Interviewer: The target is a nitroreductase family protein from Latilactobacillus.

Target sequence: MATGGTLASIKADHLERTQNKVKGNSDLAVIHRVDWGQAMAENSRVWNAEISDYLGEEGLAAFSDLQMHLFNAPAVIYLTVERKVSPWMIYDMGAFSQSILLAAANEQVDTIPAYETAKYPDAIRKIVGTPDNEVIIGGIAMGYRSEGKINQFHAKRSPLDHFLTIKH

Starting minibinder: SATSYLVDSNGRPVPERLLFLILQLAVELRGRLYIAGDDGEVYAVDGDNTIKRWDEEKGRYVPLDALERRQ

All structures and binding effects discussed here are computed by a model, not measured in a laboratory.

What happens with Tyr34→Glu/Ala36→Asp, in the binder's first strand?

Designer: The variant ranks far lower than the start and has no reliable pose. Tyr34 and Ala36 originally pair through their backbones with the target's Tyr78 and Val76, and their side chains rest against its Thr80, Val128, Thr130 and Leu7. Negative charges probably suit this largely nonpolar surface poorly, though either mutation could be responsible.

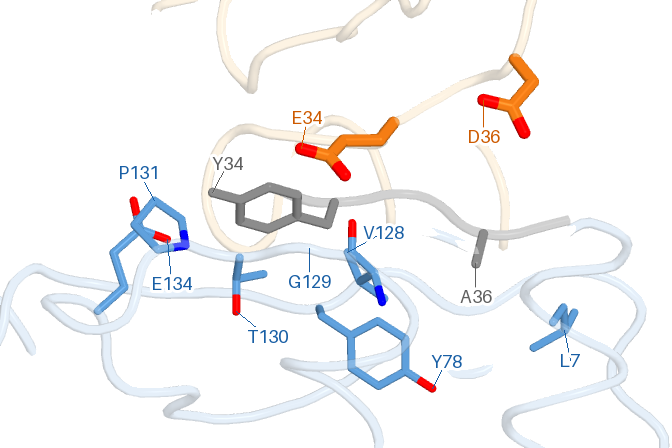
Tyr34→Glu/Ala36→Asp overlaid on the earlier pose near target Leu7, Tyr78 and Glu134, with old side chains gray, new ones orange and target residues blue. These views use one predicted model apiece and draw its polar contacts as dashes; the text follows the consensus of the predictions, so the two can differ.

Interviewer: And Leu25→Pro, in the first helix?

Designer: It scores far below the start, and the model cannot place it confidently. Leu25 lies against the target's Phe96 and Ser99. Proline gives up that hydrophobic reach and lacks the amide hydrogen a helix needs, so it may disrupt the fold too.

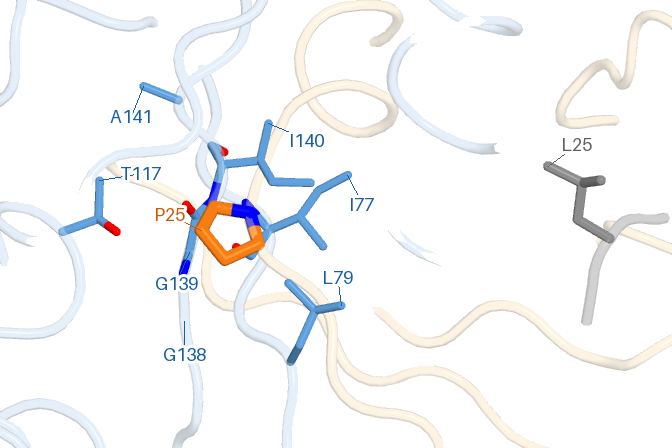
Leu25→Pro overlaid on the earlier pose, with target Ile77, Leu79 and Ile140.

Interviewer: What about Arg32→Leu, just before the first strand?

Designer: Predicted binding is greatly improved, and this becomes the working design. Arginine forms a salt bridge with the target's Glu134. Leucine gives that up, but keeps the backbone hydrogen bond to target Thr80 and adds packing against Thr80 and Val81. Covering this patch seems more valuable than pairing charges. Farther away, the binder's Arg12 and Val14 gain contact with target Tyr144 and Met142.

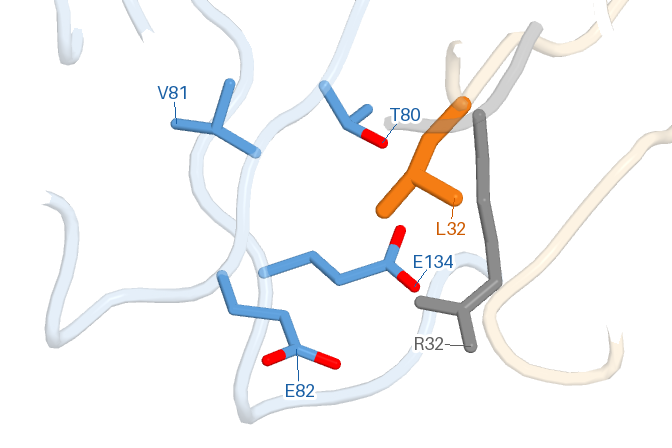
Arg32→Leu beside target Thr80, Val81 and Glu134.

Interviewer: How does Ser4→Met/Ser9→Asn fare, in the N-terminal loop?

Designer: It ranks lower than the working design. Neither serine nor methionine at position 4 holds a steady contact. Ser9, however, hydrogen-bonds to the backbone of the target's Asn72 and sits against Pro74, whereas asparagine only grazes them. Losing that close fit is a plausible cause, although the mutations are not separated.

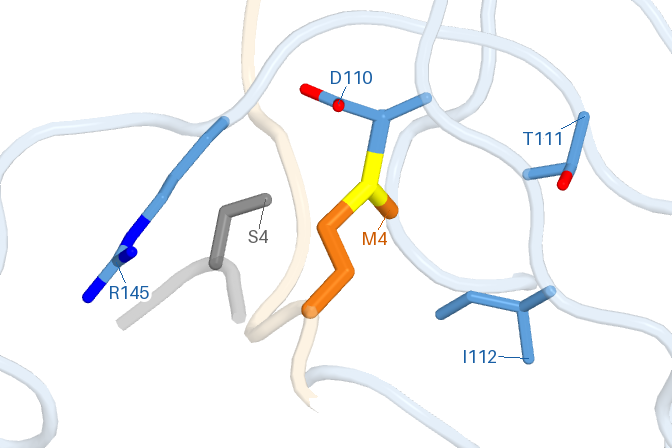
Ser4→Met near target Asp110, Ile112 and Arg145, with the old binder overlaid on the new pose.

Interviewer: And Ser4→Ala/Leu32→Pro?

Designer: Predicted binding is reduced. Ala4 picks up a contact with the target's Trp47. Pro32 retains the backbone bond to target Thr80, but loses leucine's packing on Thr80, Val81 and Glu134. That suggests the backbone bond alone is insufficient here, though Ala4 may share the blame.

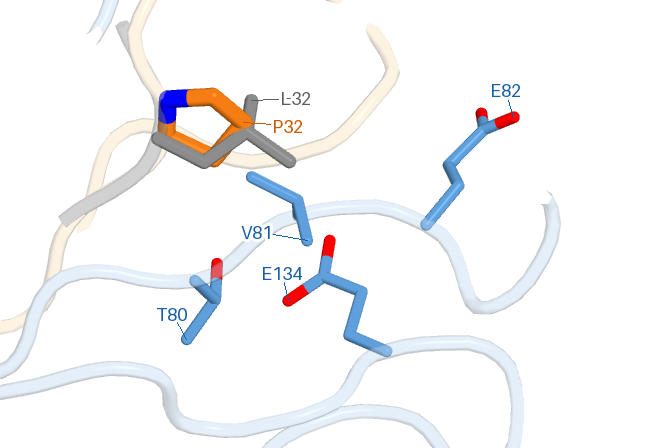
Leu32→Pro beside target Thr80, Val81 and Glu134.

Interviewer: What does Asp38→Tyr do, in the loop after the first strand?

Designer: The ranking stays about level, so aspartate remains. Tyrosine loses the salt bridge to the target's Lys11 while preserving the backbone bond and packing with its Pro74. The charge pair appears dispensable, perhaps because water competes for both partners.

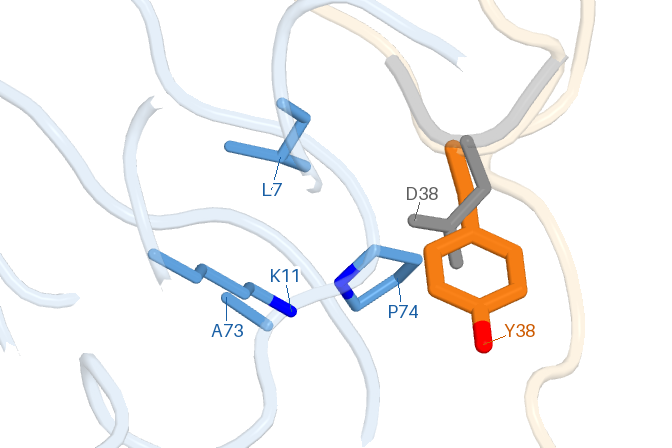
Asp38→Tyr with target Lys11 and Pro74.

Interviewer: What about Leu6→Phe/Val7→Glu, in the N-terminal loop?

Designer: This variant scores above the working design and replaces it. Leu6 touches the target's Ile112, whereas Phe6 nestles among its Phe71 to Pro74, Asp110, Ile112 and Ala141 to Gly143, adding backbone bonds to Phe71 and Asn72. Glu7 keeps valine's backbone pairing with target Tyr144 and lies against Tyr144 and Ser146. The binder's Tyr5 also gains contacts with target Phe71, Arg145 and Ser146. A broad ring filling a pocket could anchor the loop, but the credit belongs to the pair.

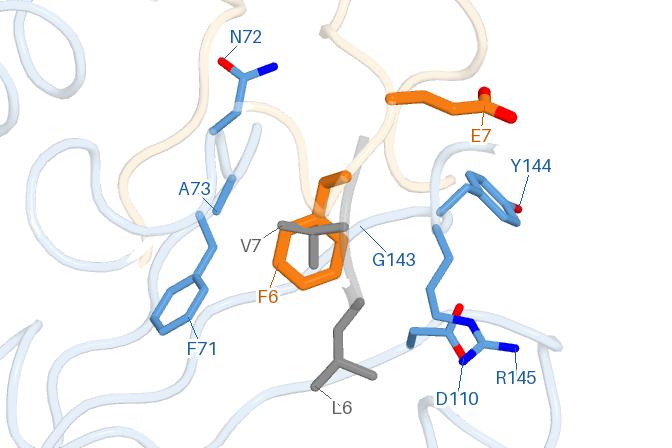
Leu6→Phe/Val7→Glu near target Phe71, Asn72 and Tyr144, with the old binder overlaid on the new pose.

Interviewer: And Thr3→Phe, close to the N-terminus?

Designer: Predicted binding is essentially unchanged, and threonine stays. Thr3 only brushes the target's Leu66, while phenylalanine reaches its Gly59, Ala62 and Lys149. The extra contact brings no evident benefit, possibly because a mobile chain end gains little from lying on the surface.

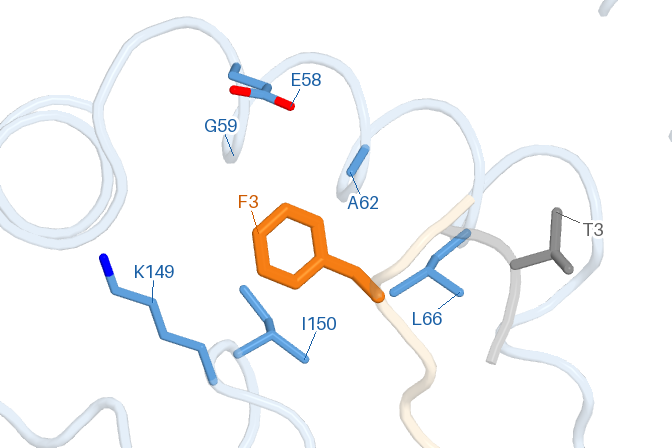
Thr3→Phe near target Gly59, Ala62 and Lys149, with the old binder overlaid on the new pose.

Interviewer: How about Arg17→Val, in the first helix?

Designer: That ranks lower. Arginine's salt bridge to the target's Glu107 disappears, and valine hardly reaches that residue. The binder's Tyr5 also loses its packing on target Phe71, and Phe6 its bond to target Asn72. Valine branches close to the backbone and is a poor helix former, so the cost need not come from the lost charge.

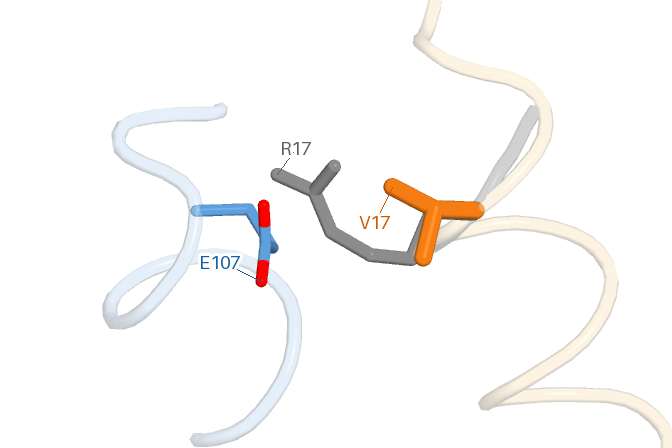
Arg17→Val opposite target Glu107.

Interviewer: What happens with Gly31→Ala, in the loop following that helix?

Designer: It scores about the same and is not kept. Glycine scarcely meets the target's Phe96, while alanine's methyl group contacts both Met93 and Phe96. Meanwhile, the binder's Leu25 loses contact with target Ser99, so the small gain may be offset.

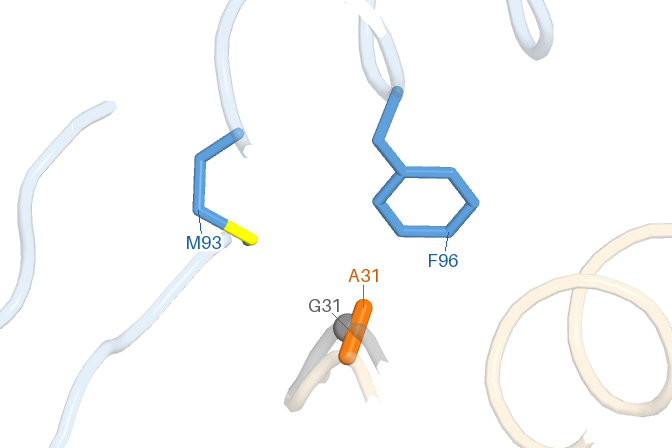
Gly31→Ala beside target Met93 and Phe96.

Interviewer: And Phe6→Ile/Arg12→Asn?

Designer: Predicted binding is reduced. Of phenylalanine's pocket contacts, isoleucine retains only the target's Phe71, and the backbone bonds to Phe71 and Asn72 vanish. The binder's Tyr5 also leaves target Leu66 and Asn151, although its Asp8 gains a backbone bond to target Tyr144. Asn12 rests on Tyr144 just as arginine does. This points to position 6 needing shape as well as hydrophobicity, without isolating it.

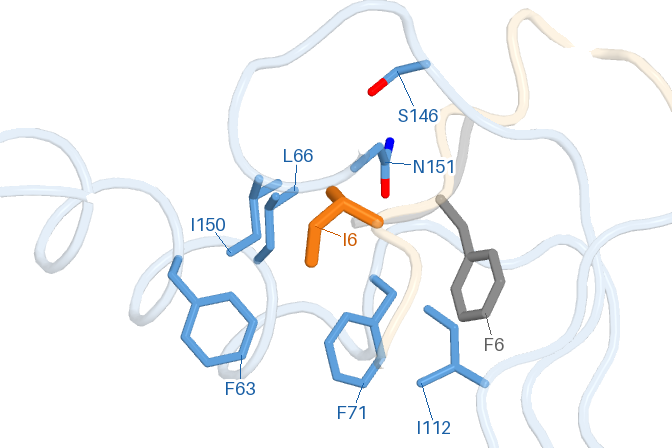
Phe6→Ile near target Leu66, Phe71 and Ile112, with the old binder overlaid on the new pose.

Interviewer: What about Leu32→His?

Designer: The two rank about equally, and leucine stays. Histidine keeps the backbone bond and packing with the target's Thr80, loses Val81, and hydrogen-bonds to Glu134. Leucine and histidine both lie against Thr80, unlike arginine and proline, so that may be the feature that matters.

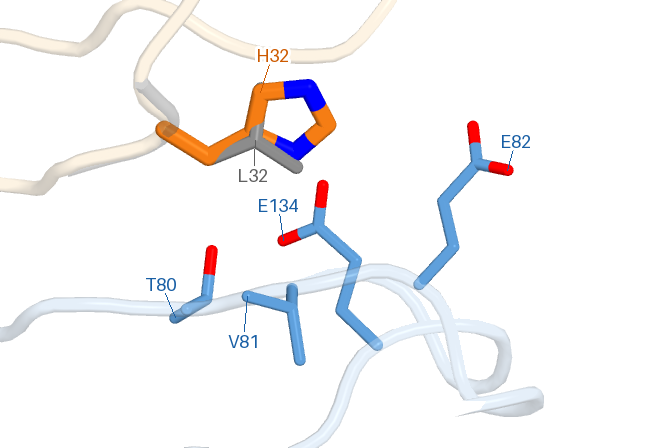
Leu32→His beside target Thr80, Val81 and Glu134.

Interviewer: How does Tyr5→Glu/Pro13→Gly do, in the N-terminal loop?

Designer: It scores below the working design. Glu5 preserves the backbone bonds to the target's Ser146 and Asn151 and still touches Leu66, but loses tyrosine's packing on Phe71, Ile112, Arg145 and Asn151. Position 13 makes little contact either way, though glycine could loosen the loop. The binder's Phe6 also loses its bond to target Asn72, and Arg12 leaves target Tyr144. Both the missing ring and the added flexibility may contribute.

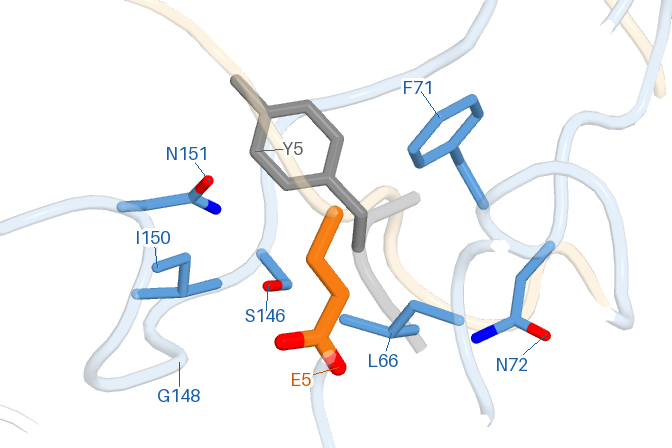
Tyr5→Glu among target Leu66, Phe71, Ser146 and Asn151.

Interviewer: And Val14→Ala/Pro15→Gln, just before the first helix?

Designer: The variant ranks lower. Val14 sits against the target's Met142 and Pro15 against its Tyr144, while the replacements only skim the surface. The binder's Phe6 also loses its backbone bonds to target Phe71 and Asn72. Together, these compact nonpolar residues probably help hold the loop in place.

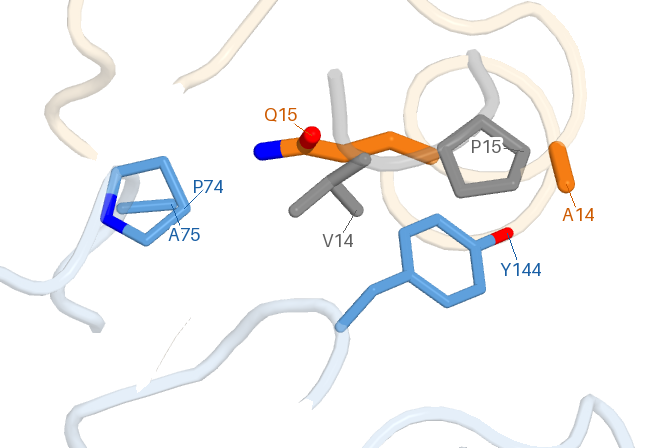
Val14→Ala/Pro15→Gln near target Pro74, Ala75 and Tyr144, with the old binder overlaid on the new pose.

Interviewer: What comes of Ser4→Arg/Arg17→Glu?

Designer: Predicted binding hardly moves, and the pair is not adopted. Arg4 keeps the backbone bond to the target's Ser146 and adds contact with Asn72. Glu17 loses the salt bridge to target Glu107 and finds no steady partner. Either Arg4 compensates, or the bridge matters little and glutamate simply suits a helix better than valine does.

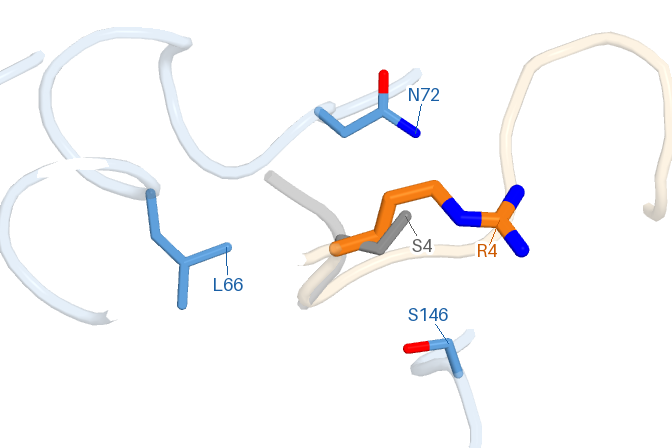
Ser4→Arg near target Leu66, Asn72 and Ser146.

Interviewer: And Leu19→Pro, in the first helix?

Designer: It scores below the working design. Leucine has only a glancing contact with the target's Met142, and proline has no stable one, so direct contacts explain little. Proline probably distorts the helix, which might also explain why the binder's Phe6 loses its bond to target Asn72.

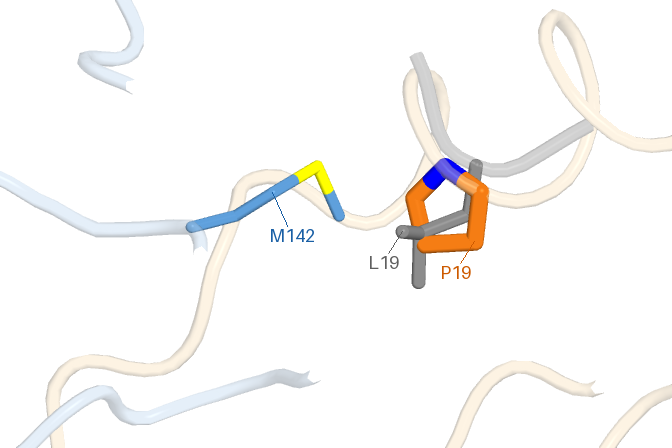
Leu19→Pro near target Met142.

Interviewer: Which design comes out best overall?

Designer: The one carrying Leu6→Phe/Val7→Glu/Arg32→Leu. It ranks far higher than the start, and its predicted interface is confident.

Final sequence: SATSYFEDSNGRPVPERLLFLILQLAVELRGLLYIAGDDGEVYAVDGDNTIKRWDEEKGRYVPLDALERRQ

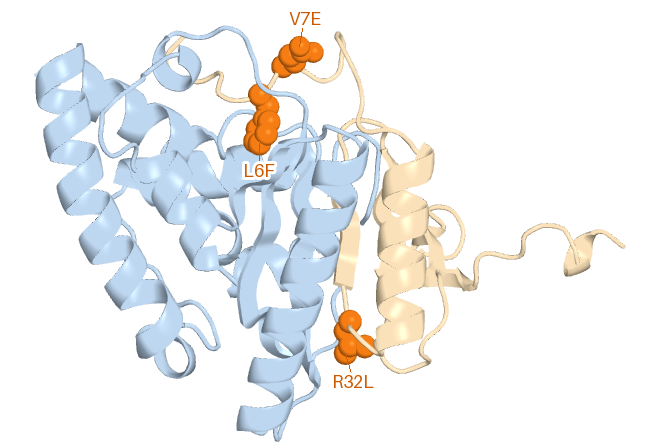
The final complex, with the target pale blue, the binder pale orange and side chains that differ from the start as orange spheres.

Interviewer: So what does this target want from a binder?

Designer: The predictions favor a loop, a helix and a strand working together. In the loop, they favor aromatic residues at binder positions 5 and 6, around the target's Phe71 and Ile112, with backbone pairing to its Phe71, Tyr144 and Ser146. Compact nonpolar residues at binder positions 14 and 15 cover target Met142 and Tyr144.

The helix presents a hydrophobic face, Leu18, Ile22, Leu25 and Leu29, to the target's helix spanning Phe96 to Ala104. Binder positions 32 to 36 pair with target Thr80, Tyr78 and Val76. Here the predictions favor leucine or histidine at 32, and retaining Tyr34 and Ala36, although those two only change together.

They disfavor proline at binder positions 19 and 25, valine at 17, arginine at 32, and paired acidic residues at 34 and 36. Extra contact at positions 3 and 31 brings no clear predicted gain, and close packing and backbone pairing appear to count for more than salt bridges.